# Changing a minibinder against Neck protein

The target is Neck protein: MPKQDFNINTLPAAAGDVYGLAFTNSTRLTFSTEDAQAAYGLAVQQGAKSNTIKVGHASGEVLGITMRQNVLESKTRPGDGTINIPVGQPLAVMMEGSINIVLKTAITSADIGVSATGEFGGVAAGYTKATNIKALSYPANAGDVIPVHIVVALPK

The starting binder is: SEERMEELRELFQNLRRLEQMMQQVQQELQQAQDGEEREELEAKLFFLQLKYMILMKRIMRVMAQ

Folding the sequences together gives this model.
Amino acid sequence: MPKQDFNINTLPAAAGDVYGLAFTNSTRLTFSTEDAQAAYGLAVQQGAKSNTIKVGHASGEVLGITMRQNVLESKTRPGDGTINIPVGQPLAVMMEGSINIVLKTAITSADIGVSATGEFGGVAAGYTKATNIKALSYPANAGDVIPVHIVVALPK
Amino acid sequence: SEERMEELRELFQNLRRLEQMMQQVQQELQQAQDGEEREELEAKLFFLQLKYMILMKRIMRVMAQ
């Protein structure tokens, strides 16, 4: 009797794509960015105004992770799938939930680090340990797209 | 369950901390005279209120389990 094979899901996940099917367990809001960016799936912190964000973290605390917008649907335009997020662009930001990010360096555990530019990497590689984000897939290599879970950063 | 009750206890404790921080920022706003200082405090208050709302949403979700 044939054994049941593994089924592979559709397309590979991209940085900034929501991970999983539990959309009711996520919180997202739209903010204007103070930074120009070349990628989605970046860590962001509170900006100078109530409606703004900037890339990075505050001592490992992350406000949210930028969510992929459907920019690739316009591949017939200049910038052929190239991400160019200008200052002032509205971005959807996941503040609680699971989302895919790209690793710049390897990780060996659920502990994940963030950079001043909102990139993700290994704490052992000098990235600041995120206080409110955990990796959901580890170990993982530089360049991997992996899911992470972010929760609201709680006061201390 | 015991784990759920402990999670709720911790979440409500954090909710109280957020309320105290928001109250403190509101008091600072009442005293602030400089437009730049006021704008910074208003942004701080907004993000605290946002965290409070998200935390309440999480509490409601845990209670509905």

All structures and binding effects described here come from computation, and none has been measured.

1. The starting design is the current lead. It has no reliably modelled position on the target, so its contacts are unknown. What happens when K51W swaps a flexible, charged lysine in binder helix 2 for a bulky aromatic residue? Prediction: The variant is predicted to bind more weakly. Its placement is also uncertain, so contacts cannot explain the loss.

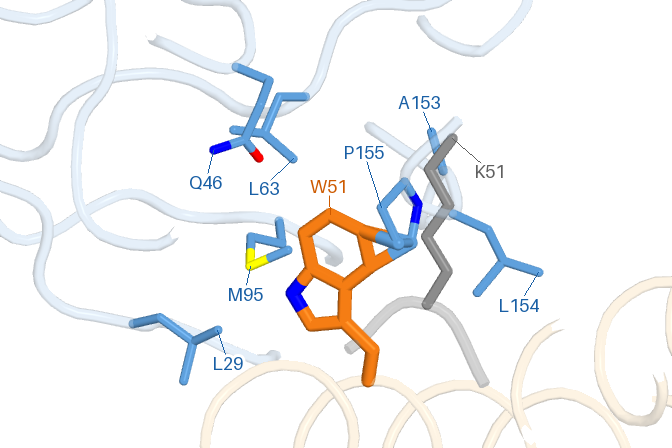
K51W is shown with the old side chain in gray, the new one in orange and target residues, including L63, M95 and L154, in blue. Each close-up shows one of several predicted models, with close polar atoms joined by dashes; the description keeps to bonds found in a majority of the models.

2. Binder E2, at the start of helix 1, has no known partner. Does reversing its charge with E2R matter? Prediction: Predicted affinity stays about the same. There is still no dependable binding arrangement, and the starting design remains the current lead.

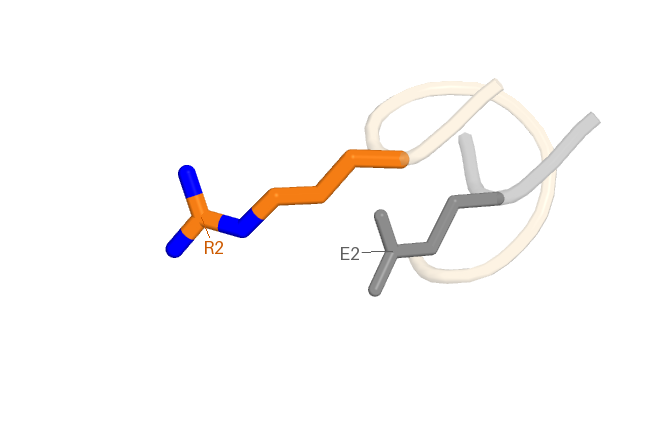
E2R is shown with no target residue near enough to draw.

3. L55Y puts a larger, aromatic side chain in place of a helix 2 leucine whose contacts are unknown. How does the binder fare? Prediction: It is expected to be a weaker binder. The tyrosine cannot be located reliably against the target, leaving the cause open, and L55 stays.

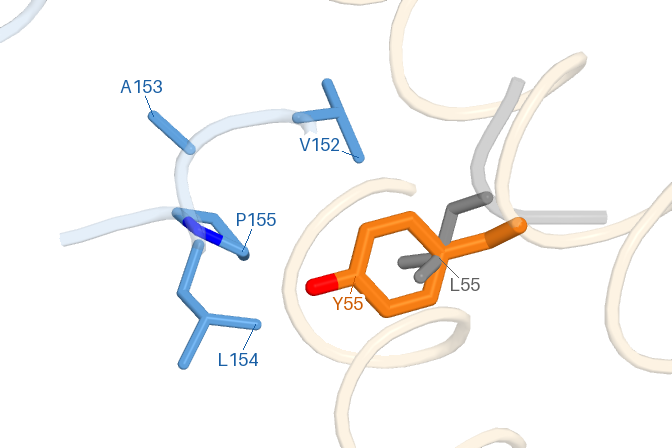
L55Y appears beside target V152, A153, L154 and P155.

4. F47K/L55M/R58A trades a ring for a charge, a leucine for methionine and an arginine for alanine, all at helix 2 positions without established contacts. What follows? Prediction: Predicted affinity decreases, and the set is dropped. The complex remains uncertain, and no single change can be blamed.

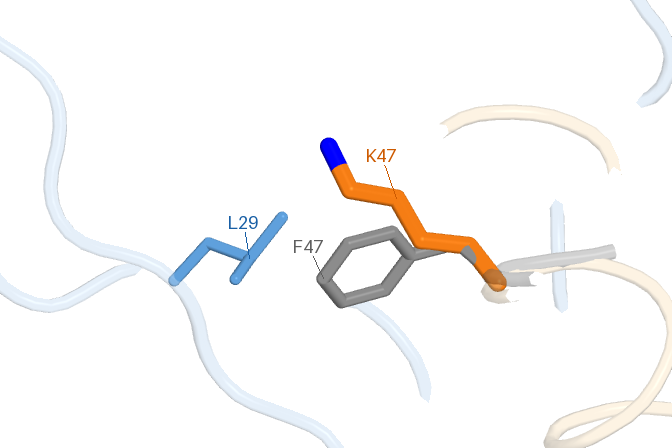
F47K is drawn near target L29, with the old binder overlaid on the new pose.

5. L18S/F46Y/L50E makes hydrophobic positions in both binder helices more polar. Their partners are so far unknown. Which way does predicted affinity move? Prediction: The design is predicted to bind more weakly and is set aside. Losing nonpolar surface could be costly, but there is no trustworthy interface to confirm this.

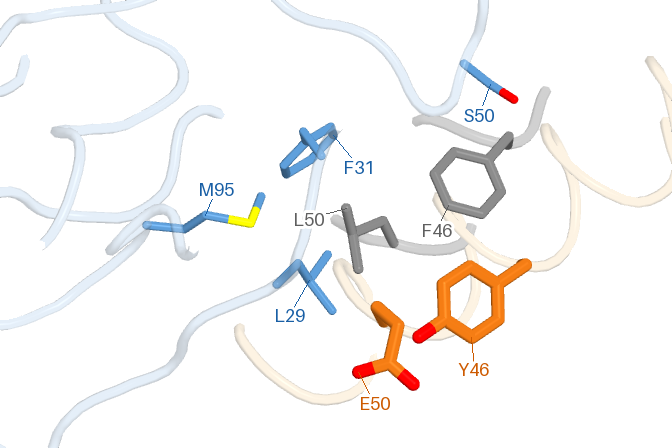
L50E and F46Y are shown with target L29, F31, S50 and M95.

6. N14A replaces a polar helix 1 asparagine, also without assigned contacts, with alanine. What is the effect? Prediction: Predicted affinity increases, and this variant becomes the current lead. The binder now takes a well-defined position, with A14 against target L154 and P155. A methyl group plausibly suits these nonpolar neighbours better than an amide, and alanine also favors helix formation.

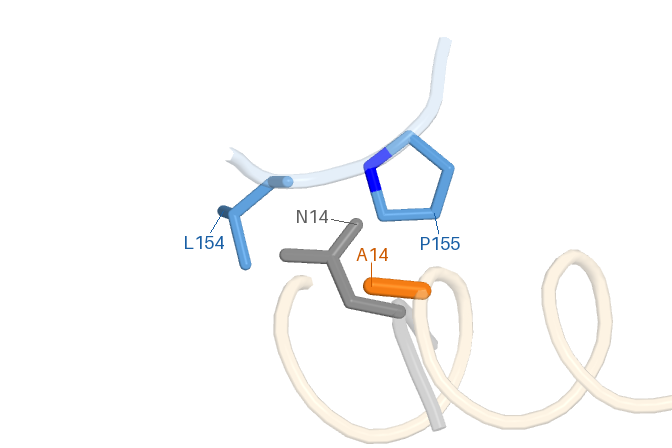
N14A is shown beside target L154 and P155.

7. In the current lead, M21 in helix 1 grazes target P155, and E36 in helix 2 has no lasting target contact. Binder K51 forms a salt bridge with target E61 and rests against target V152. What does M21R/E36K/K51Y do? Prediction: The result is expected to be a weaker binder and is not kept. Its position on the target becomes uncertain. Losing the salt bridge is a possible cause, though the changes are not separated here.

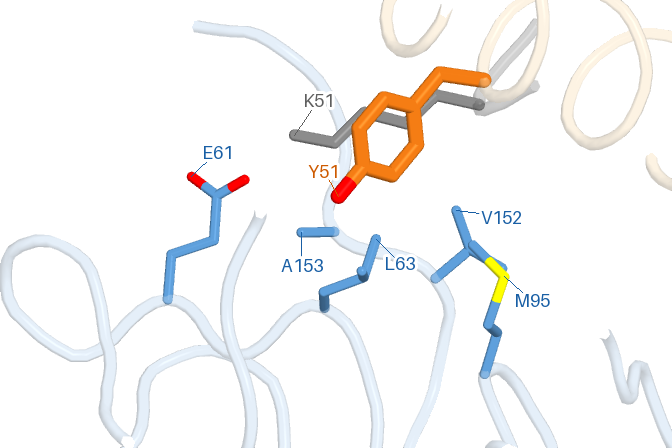
K51Y is drawn with target E61, L63, M95, V152 and A153.

8. M21R/L29I/K51Y again alters the binder residues that meet target P155, E61 and V152, along with binder L29, a helix 1 residue with no persistent target partner. How does this combination compare with the current lead? Prediction: It is predicted to bind far more weakly and is discarded. Again no clear arrangement emerges. Suspicion falls on M21R and K51Y, the changes shared with round 7.

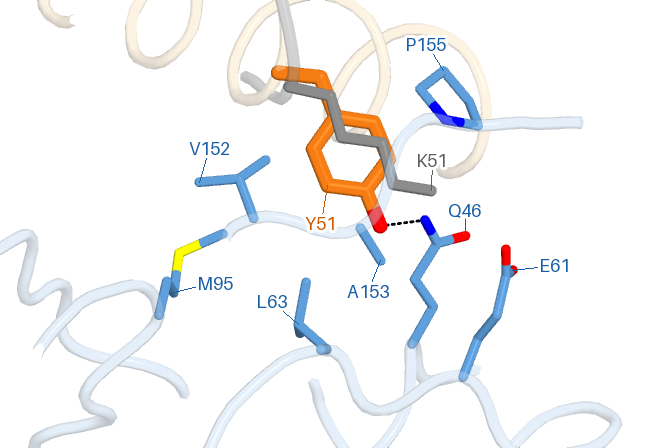
K51Y appears among target residues including Q46, E61, L63 and V152.

9. What does K51Y do alone, replacing the lysine that pairs with target E61 and touches target V152? Prediction: Predicted affinity decreases sharply, so the current lead keeps K51. This change is enough to unsettle the binder's placement and could account for the losses in rounds 7 and 8. In this design, the tyrosine apparently cannot make up for the lysine's contacts.

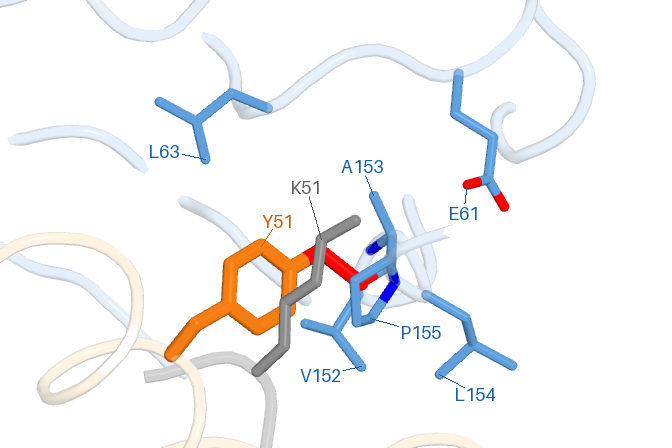
K51Y is shown with target E61, L63 and V152 through P155.

10. E40A/L50V/L55A shortens side chains along helix 2. Binder E40 brushes target A48, binder L50 lies against target L29 and M95, and binder L55 meets target L154. What comes of the trimming? Prediction: The variant is predicted to bind more tightly and becomes the current lead. Binder V50 and A55 keep their predecessors' partners, while A40 has no steady one. Binder M21 settles against target P155, binder F46 reaches target F31, and binder K51 hydrogen-bonds to the backbone of target A153. Binder L11 and A14 lose touch with target L154 and P155, respectively, and binder E39 loses its salt bridge to target K49. Smaller side chains may let the helix seat better, but the credit belongs to the set.

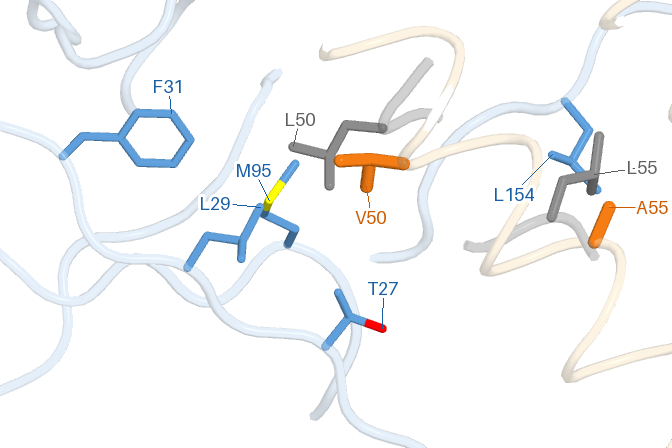
L50V and L55A are drawn with target T27, L29, F31, M95 and L154.

11. Binder L18 in helix 1 rests on target P155, while E42 and M53 in helix 2 skim target S50 and T27, respectively. How does L18Y/E42D/M53S fare? Prediction: Predicted affinity decreases, and the current lead stands. Y18 keeps target P155 and adds a hydrogen bond to the backbone of target A153, but D42 and S53 make no lasting contact. Some contacts appear elsewhere, including the salt bridge from binder E39 to target K49, yet binder K51 loses its hydrogen bond, and binder M21 and A55 leave target P155 and L154. The losses presumably outweigh the gains.

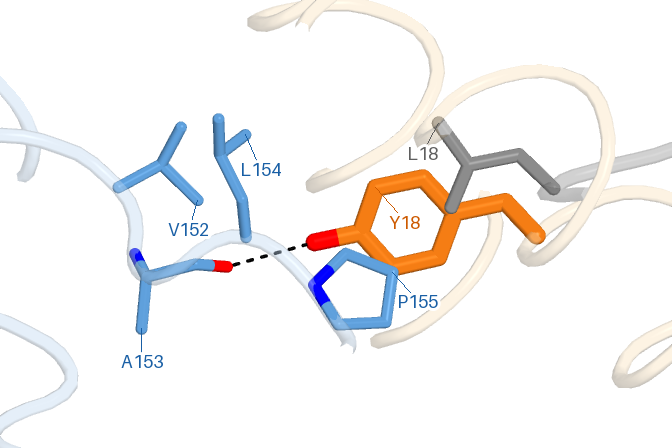
L18Y is shown beside target V152, A153, L154 and P155.

12. Binder F47 in helix 2 lies against target L63. What happens when F47S exchanges its ring for a small polar group? Prediction: The variant is expected to bind about equally well, and F47 is retained. Serine makes no stable target contact, which suggests that the ring's contact with L63 contributes little in this design.

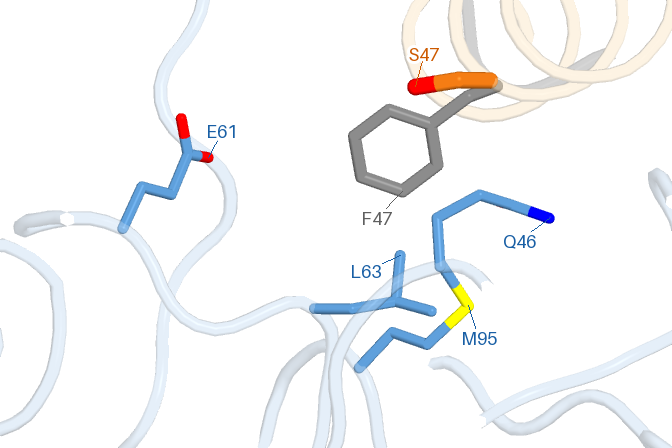
F47S appears with target Q46, E61, L63 and M95.

13. Along helix 2, binder E39 touches target K49, binder K51 engages target E61, V152 and A153, and binder R61 meets target N25. What is the effect of E39K/K51H/R61L? Prediction: A much weaker binder is expected, and the set is rejected. Its placement is no longer reliable. K39 might repel target K49, and the shorter, mostly neutral histidine is unlikely to preserve the salt bridge, but neither effect is isolated.

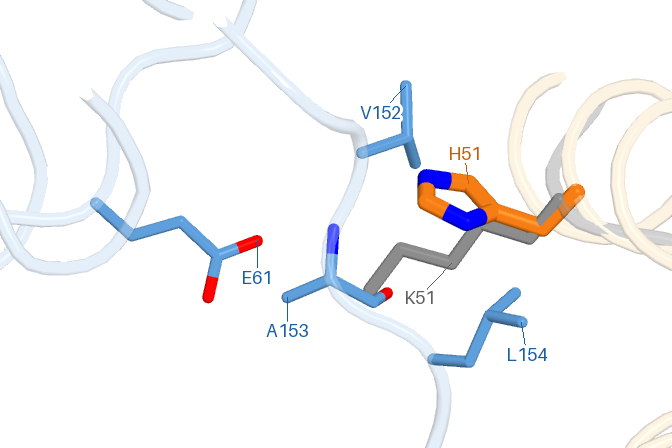
K51H is drawn with target E61, V152, A153 and L154, with the variant overlaid on the earlier design's pose.

14. The current lead carries N14A/E40A/L50V/L55A. Its K51 pairs with target E61, touches target V152 and hydrogen-bonds to the backbone of target A153. What does K51Y do here? Prediction: The design is predicted to bind far more tightly and becomes the current lead. Y51 gives up the lysine's contacts to nestle against target L63, L154 and P155. Binder E42 gains a backbone hydrogen bond to target S50, binder F46 reaches target N51, and binder F47 moves from target L63 to F31, while binder R17 leaves target P155. Only E40A/L50V/L55A distinguishes this variant from that of round 9, so the tyrosine's value depends on that set. Perhaps the small A55, a helical turn away, leaves the ring room to reach this nonpolar patch.

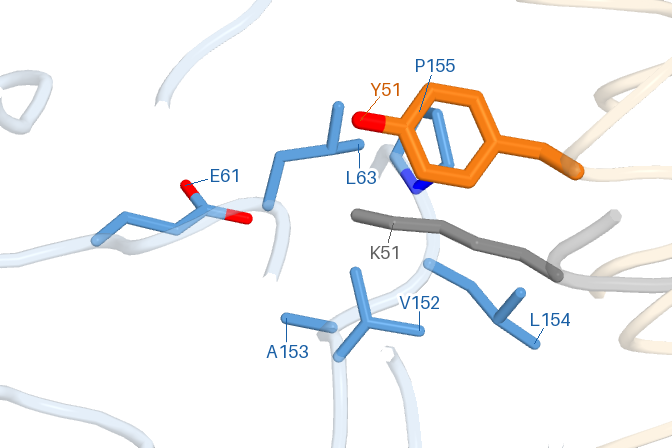
K51Y is shown with target E61, L63 and V152 through P155.

15. In helix 2, binder A43 touches target K49 and makes a backbone hydrogen bond to target S50. Binder F47 lies against target F31 and Q46, and binder M53 against target L29. How does A43W/F47A/M53V compare? Prediction: Predicted affinity decreases greatly, and the changes are dropped. The binder shifts, with W43 contacting target F31, S50 and N51 and hydrogen-bonding to the backbone of target T30. A47 only grazes target L29, and V53 has no steady partner. Binder E39 and E42 lose their holds on target K49 and S50, and binder F46 trades target F31 for L29. The tryptophan may displace the helix while the smaller residues give up packing, though their shares are unknown.

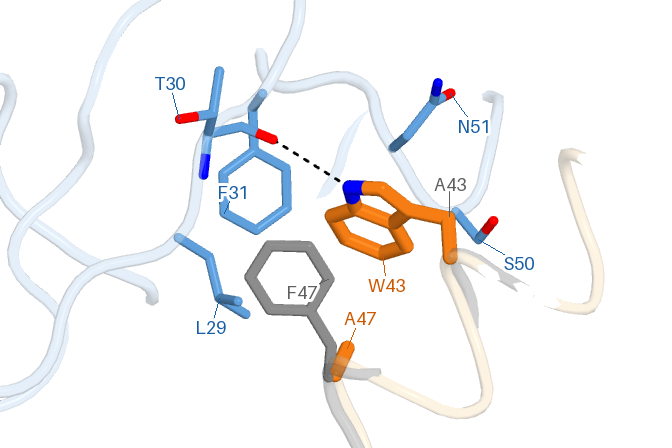
A43W and F47A appear with target L29, T30, F31, S50 and N51, with the old binder overlaid on the new pose.

16. Binder Y51 sits against target L63, L154 and P155. What happens when Y51V substitutes a compact, branched hydrophobic residue? Prediction: The variant is predicted to bind much more weakly, so Y51 stays. Valine touches target V152 instead. Binder F47 returns to target L63, and the contacts that binder E42, F46 and F47 gained in round 14 disappear. Valine is probably too short to cover the tyrosine's patch, and it cannot form the lysine's salt bridge.

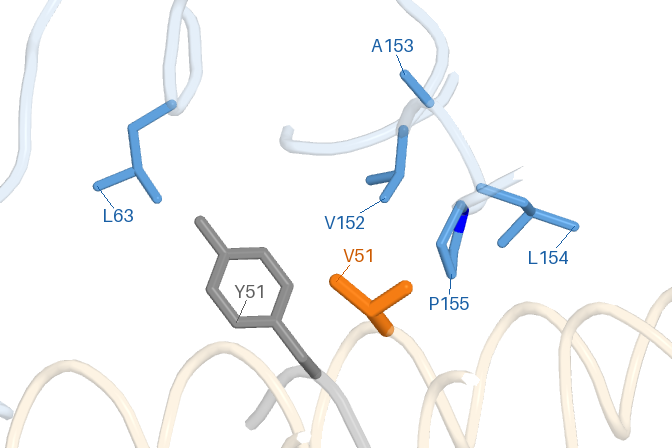
Y51V is drawn with target L63, V152, A153, L154 and P155.

The best design overall comes from round 14, carries N14A/E40A/L50V/K51Y/L55A and is predicted to bind far more tightly than the start: SEERMEELRELFQALRRLEQMMQQVQQELQQAQDGEEREALEAKLFFLQVYYMIAMKRIMRVMAQ

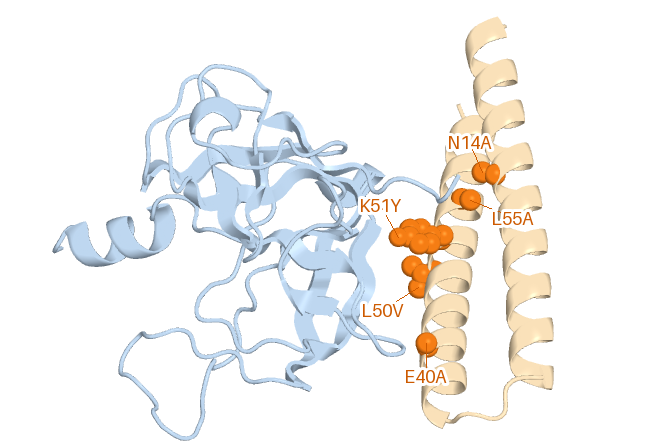
The whole final complex shows the target in pale blue, the binder in pale orange and the side chains that differ from the start as orange spheres.

Against this target, the predictions favor an interface carried by binder helix 2, with a hydrophobic middle. Aromatic F46 and F47 meet target F31, nonpolar V50 and M53 cover target L29, and I54 reaches target T27, M95, V152 and L154. Polar contacts flank this core. At one end, binder E42 and A43 make backbone hydrogen bonds to target S50. At the other, binder K57 hydrogen-bonds to target S26 and T27, and binder R58 and R61 form salt bridges with target E96. From helix 1, R17 and L18 touch target K156 and P155. Most of these roles are read from the modelled structure and are not tested singly.

The clearest predicted preference is for tyrosine at binder position 51, against target L63, L154 and P155, but only in the design that also has the smaller A40, V50 and A55. Without that set, lysine is preferred. Alanine is favored over asparagine at binder position 14, although it lies outside the final interface. The predictions argue against valine at 51 and, in the starting design, tryptophan at 51 or tyrosine at 55. With less certainty, since the changes come in groups, they also discourage bulk at binder position 43, a charge at 50 and a shorter side chain at 53.